The target is an archaeal phosphopantetheine adenylyltransferase.

Target sequence: MQRVCMGGTFDLFHKGHEVLIQTALEVSDQVLIGLTTDERADKGRTGSLITPYGKRKDRLEDWLKSQRVEHRVEIVPLNDDWGPAALGKEFEGIIVSQETEDMALALNQVREEKGIDKLKIIVVPMVQAYDGHRISSSRIRNGEINSEGFRT

Starting binder: NADDDLIQKLLRMQNKLFEAFYEAMAELALDEEKARELLRLRNEAHEEVLPILREVRKNGDNMDEEEAEEIIKEFKKLRDKFLKKLKSL

Predicted complex (target, then binder):
Amino acid sequence: MQRVCMGGTFDLFHKGHEVLIQTALEVSDQVLIGLTTDERADKGRTGSLITPYGKRKDRLEDWLKSQRVEHRVEIVPLNDDWGPAALGKEFEGIIVSQETEDMALALNQVREEKGIDKLKIIVVPMVQAYDGHRISSSRIRNGEINSEGFRT
Amino acid sequence: NADDDLIQKLLRMQNKLFEAFYEAMAELALDEEKARELLRLRNEAHEEVLPILREVRKNGDNMDEEEAEEIIKEFKKLRDKFLKKLKSL
């Protein structure tokens, strides 16, 4: 594919985020990342502990530079469930995890209602921690695991 | 198109392989040393899948049925290698 989109909060950047982005970059030439704003993240109440948008963006950009792929990725703010960029006709696919697959299905319903082609939904396998459960930012924040999924 | 269908098939196969790591991780939760080695193997398996996905992307719509079958065979060889390493833990 030439261009795909994906979205997320990317708080407390971890191996699950790395796998998601690495897979996107191997299936597409260009990737748009919709990075949730602080206002969007706060609606879940756990969002009050979320790293500020600017710092989350900086961490993501630093990792992309370390992989030497920053020129293949555009980062835009995501203010709603379906950022205006995700309705672009230039996108061929959307990269999701099993946890976020339903959001991609709902986006494709909106695209269809607007007469825009459906995105190909690419579901990336979840990355497990030492206990076989998913790596999550809340588990890292609580001190249960580190960013690689080892017990802390 | 055919290349997009192959990508989805490979990702489904990768998901099944990672489910095997999930099951093994759940069984080894009390053995920290083996759990660390298992996580290292999972990371290694992911790194080895990436070039296969890249090869499919680079060939685009020009991939014929024989080429697609050879890529699937390459993935199955990778899968079998890591399943064997997993059992040796």

Every structure and binding outcome here is a computed prediction, with no measured affinity behind it.

Q: The binder's Asn43, in helix 2, only grazes the target's Lys15 and Glu148. What does N43F do?

A: Predicted affinity is much lower, and the starting design remains the incumbent. The variant has no reliably modelled placement on the target. A large, greasy ring may fit poorly beside these charged side chains.

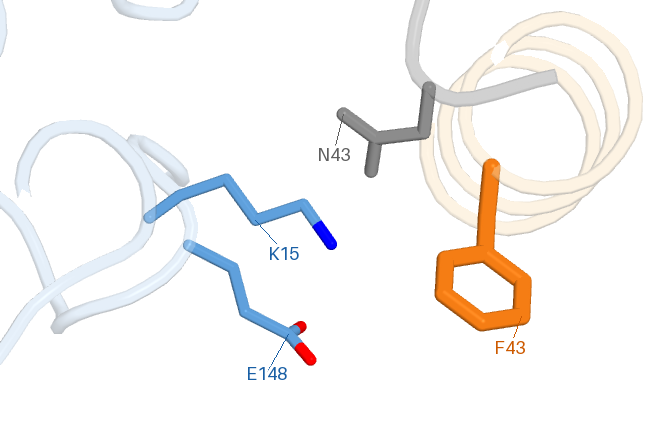
N43F near the target's Lys15 and Glu148, with the old side chain gray, the new one orange and target residues blue. In every panel, a dashed line is a polar contact in that particular model; some don't hold up in repeat predictions, and the text doesn't count them.

Q: Leu11, in binder helix 1, rests against Ile122 on a target strand. How does L11K fare?

A: It is predicted to impair binding severely and is dropped. No trustworthy complex emerges, probably because lysine puts a charge against a hydrophobic surface.

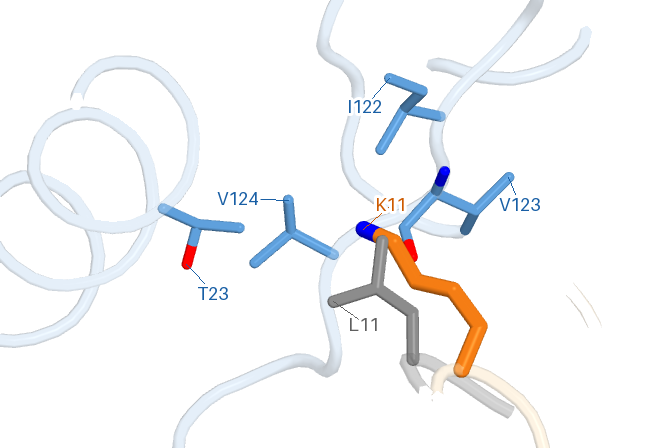
L11K overlaid on the earlier pose, with the target's Thr23, Ile122 and Val124.

Q: In binder helix 2, Arg36 touches the target's Phe150, while His46 touches Val19 and hydrogen-bonds to Gln22. What if R36H and H46F come together?

A: Predicted affinity is higher, making this variant the incumbent. His36 meets the target's Tyr130, Phe150 and Arg151, and hydrogen-bonds to the Arg151 backbone. Phe46 gives up its hydrogen bond but lies against Val19 and Gln22. Better ring packing could help at either site, so neither mutation can take the credit alone.

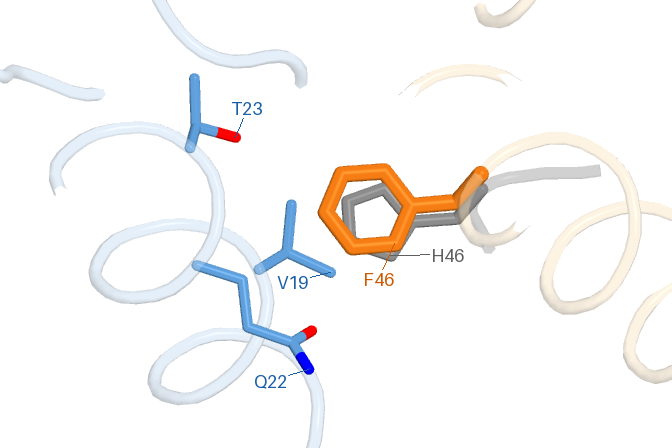
H46F with the target's Val19, Gln22 and Thr23.

Q: Tyr22, in binder helix 1, lies against the target's loop residues Met126 and Gln128. What happens with Y22F?

A: Predicted affinity falls, so tyrosine stays. Phenylalanine keeps both contacts and adds Gly132, while the binder's Arg57 loses a salt bridge to the target's Glu26. The hydroxyl seems to matter, though the local contacts do not show why.

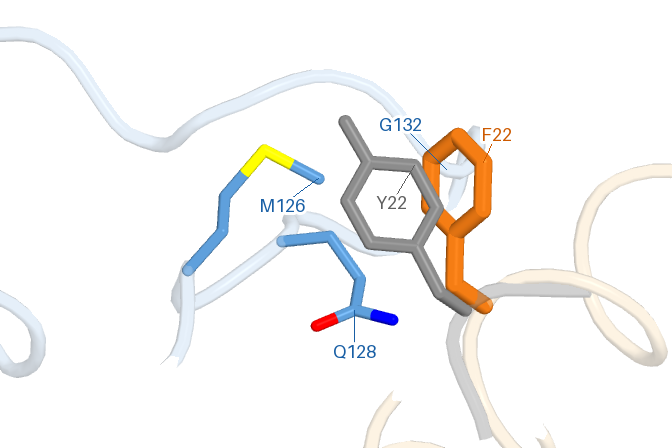
Y22F with the target's Met126, Gln128 and Gly132.

Q: The binder's Leu50 sits against Gln22 and Glu26 on a target helix. What comes of L50F?

A: This mutation is predicted to improve binding and joins the incumbent. Phe50 keeps both partners and also reaches Val19 and Thr23, plausibly covering more of the helix face. Elsewhere, the binder's Arg42 gains a salt bridge to the target's Glu148.

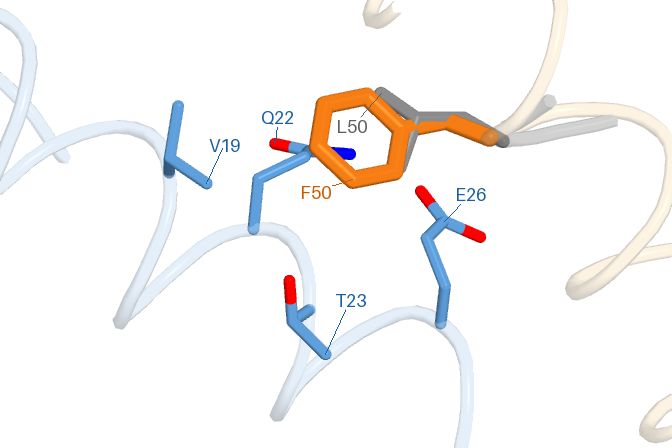
L50F with the target's Val19, Gln22, Thr23 and Glu26.

Q: The binder's Asn43 now hydrogen-bonds to the target's Glu148. How about N43H?

A: Predicted affinity drops sharply, and Asn43 is retained. Histidine presses against Lys15 and Glu148 without that hydrogen bond, and the binder's Arg42 loses its bonds to Glu148. Even a polar ring may be too bulky here.

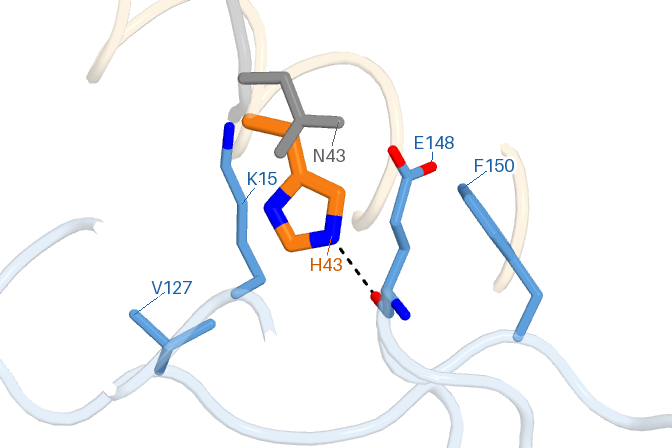
N43H with the target's Lys15, Val127, Glu148 and Phe150.

Q: The binder's Phe50 covers the target's Val19, Gln22, Thr23 and Glu26. What is the effect of F50Y?

A: The variant is predicted to impair binding and is set aside. Tyr50 touches only Gln22 and Glu26, and the binder's Leu11 and Phe46 lose contact with the target's Ile122 and Pro125, respectively. Accommodating the hydroxyl may shift the ring and disturb packing elsewhere.

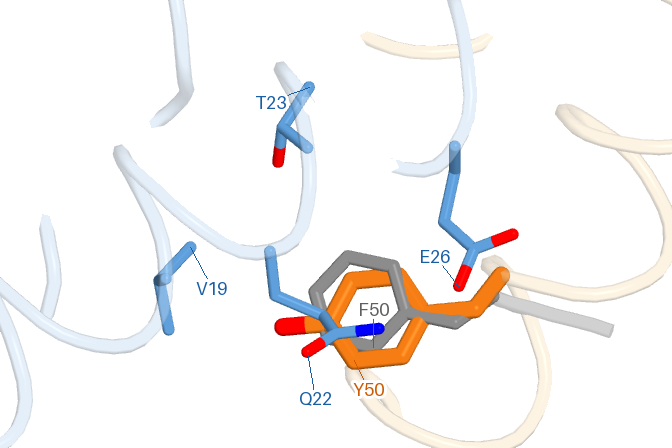
F50Y with the target's Val19, Gln22, Thr23 and Glu26.

Q: Back at the binder's Tyr22, which contacts the target's Met126 and Gln128, what does Y22M do?

A: Predicted affinity is far lower, leaving the incumbent in place. Methionine holds on to Met126 but loses Gln128. A flexible chain probably supports this loop less well than a broad ring.

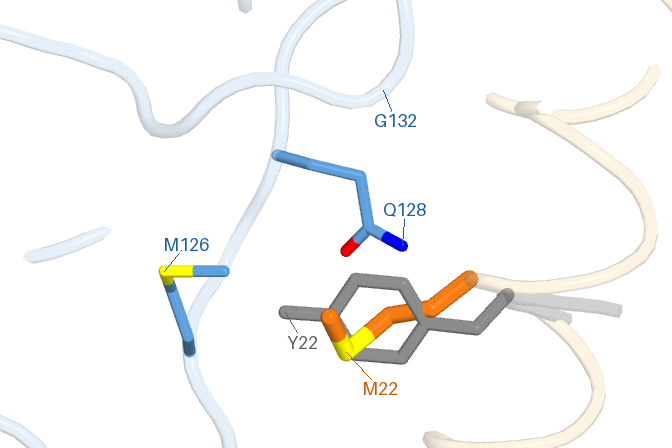
Y22M with the target's Met126, Gln128 and Gly132.

Q: The binder's Arg57 hydrogen-bonds to the backbone of the target's Leu25 and Glu26, touches Glu26, Val27 and Ser28, and forms a salt bridge with Asp29, although it also lies near the like-charged Arg72. What follows from R57I?

A: Predicted binding is badly impaired, so arginine stays. The variant cannot be positioned with confidence. Isoleucine's side chain offers neither hydrogen bonds nor charge, which likely outweighs any relief from repulsion by Arg72.

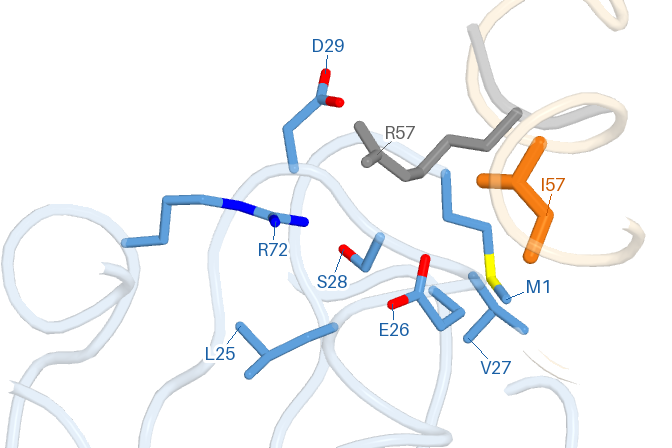
R57I overlaid on the earlier pose, with the target's Leu25, Glu26, Asp29 and Arg72.

Q: The binder's Leu11 still contacts the target's Ile122. How does L11M compare?

A: Predicted affinity rises, and the variant becomes the incumbent. Met11 keeps Ile122 and extends to Thr23 and Val124. Its longer, uncharged chain appears to fill the space between the target's helix and strand. Nearby, the binder's Asp5 replaces Asp4 in a salt bridge with the target's Lys120.

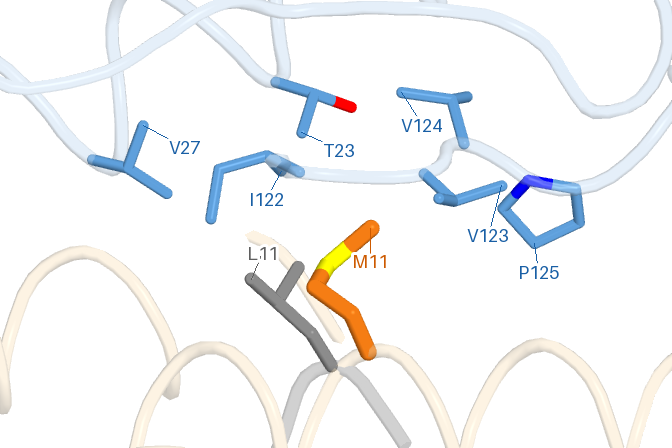
L11M with the target's Thr23, Ile122 and Val124.

Q: Met25, in binder helix 1, leans on the target's Tyr130 and Gly132. What about M25Q?

A: Predicted affinity is essentially unchanged, and Met25 is kept. Glutamine hydrogen-bonds to the Tyr130 backbone and touches Asp131 and Gly132, perhaps trading hydrophobic contact for polar contact of similar value.

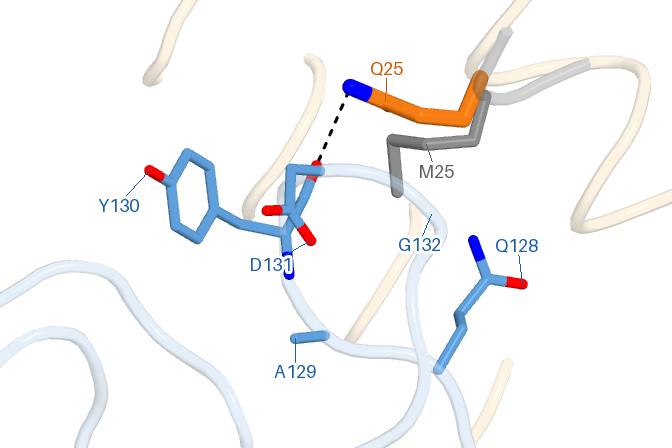
M25Q with the target's Tyr130, Asp131 and Gly132.

Q: The binder's Arg42 touches the target's Val127, hydrogen-bonds to the backbone of Gln128 and Glu148, and forms a salt bridge with Glu148. Where does R42Q lead?

A: The change is predicted to improve binding and is carried forward. Gln42 gives up Glu148 but keeps Val127 and hydrogen-bonds to both the backbone and side chain of Gln128. The backbone of the binder's Phe21 also bonds to Gln128, while its Asn43 exchanges the Glu148 bond for contact with Lys15. A closer fit around Gln128 may be worth more than the salt bridge.

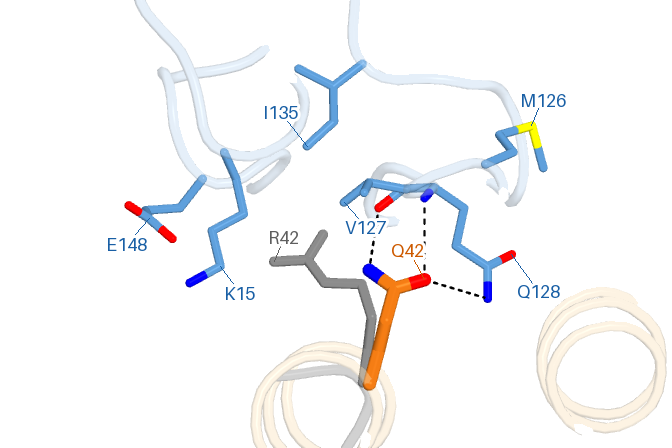
R42Q with the target's Val127, Gln128 and Glu148.

Q: The binder's Leu39 nestles against the target's Gln128, Ala129, Tyr130 and Phe150. What does L39Y bring?

A: Lower predicted affinity rules this variant out. Tyr39 gains a hydrogen bond to the Glu148 backbone but loses Tyr130, as do the binder's Met25 and Ala35. The bond from the binder's Phe21 to Gln128 goes too, suggesting that the larger ring pushes this loop away.

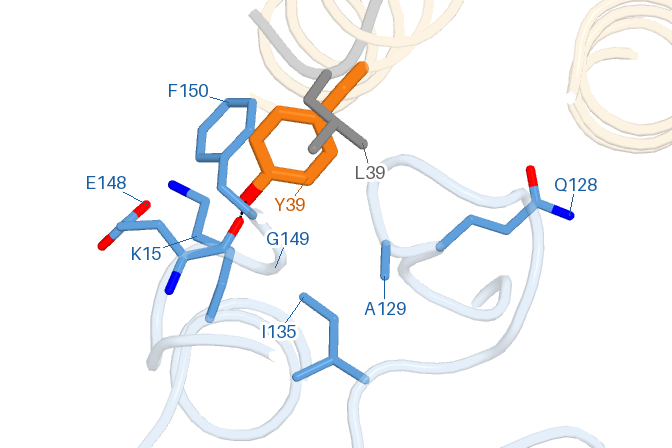
L39Y with the target's Gln128, Ala129, Glu148 and Phe150.

Q: The binder's Gln42 touches the target's Val127 and bonds to Gln128, while Asn43 contacts Lys15. How do Q42R and N43Y fare together?

A: The pair is predicted to impair binding greatly, and neither is adopted. No dependable bound arrangement is found. Tyr43 is the likelier cause, since earlier incumbents carried Arg42 and other rings at 43 did poorly, but this variant cannot separate the two.

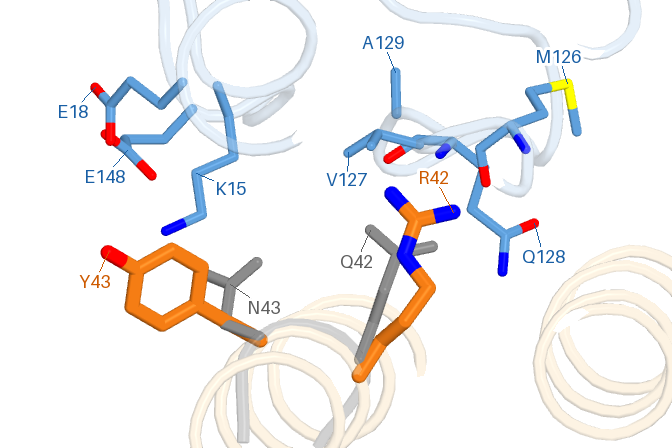
Q42R and N43Y overlaid on the earlier pose, with the target's Lys15, Val127, Gln128 and Glu148.

Q: The binder's Arg54 lies against the target's Glu26 and forms a salt bridge with it. What happens with R54H?

A: Predicted affinity is lower, so the incumbent stands. His54 makes only a hydrogen bond to Glu26. Shorter and usually neutral, histidine is probably a poorer partner for the carboxylate.

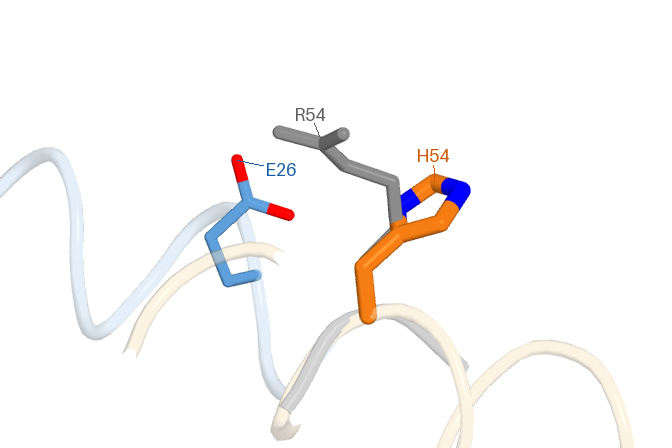
R54H with the target's Glu26.

Q: The binder's Phe50 now touches the target's Gln22, Thr23 and Glu26. What does F50R do?

A: Predicted affinity barely moves, and Phe50 remains. Arginine loses Thr23 but keeps Gln22 and Glu26, adding a salt bridge to the latter. Charge pairing may offset the lost packing.

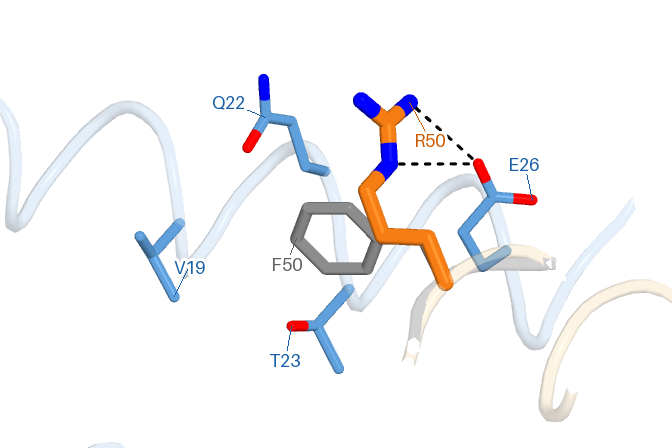
F50R with the target's Val19, Gln22, Thr23 and Glu26.

The best design overall carries L11M, R36H, R42Q, H46F and L50F, and its predicted affinity is much higher than the starting binder's.

Final binder: NADDDLIQKLMRMQNKLFEAFYEAMAELALDEEKAHELLRLQNEAFEEVFPILREVRKNGDNMDEEEAEEIIKEFKKLRDKFLKKLKSL

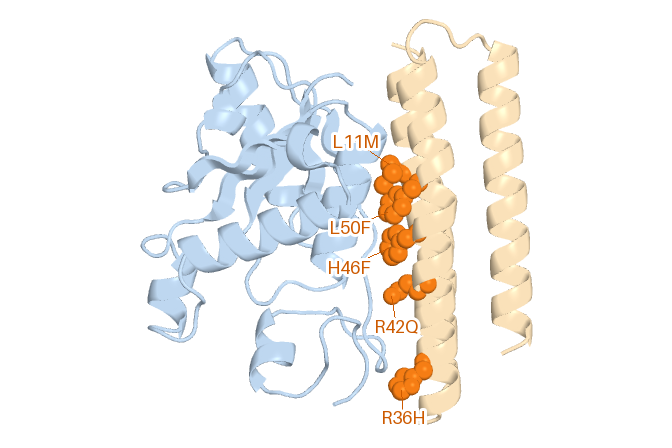
The final complex, with the target pale blue, the binder pale orange and the mutated side chains as orange spheres.

The predictions favor a binder that grips both the target's helix around Val19 to Val27 and the strand and loop from Ile122 to Gly132. On the helix and strand, they favor methionine at binder position 11 and phenylalanine at 50, where arginine does about as well. Arginines at 54 and 57 suit the target's acidic Glu26 and Asp29. Phe46 and His36 are favored as a pair, with their separate contributions unknown.

Along the loop, the preferred binder residues are tyrosine at 22, which hydrogen-bonds to the target's Met126 backbone in the final model, compact leucine at 39 and glutamine at 42. Position 25 accepts methionine or glutamine, while 43 does best with the small, polar asparagine.

The changes predicted to cost most are rings at 43, lysine at 11, methionine at 22 and isoleucine at 57. Phenylalanine at 22, tyrosine at 39 or 50, and histidine at 54 are also best avoided.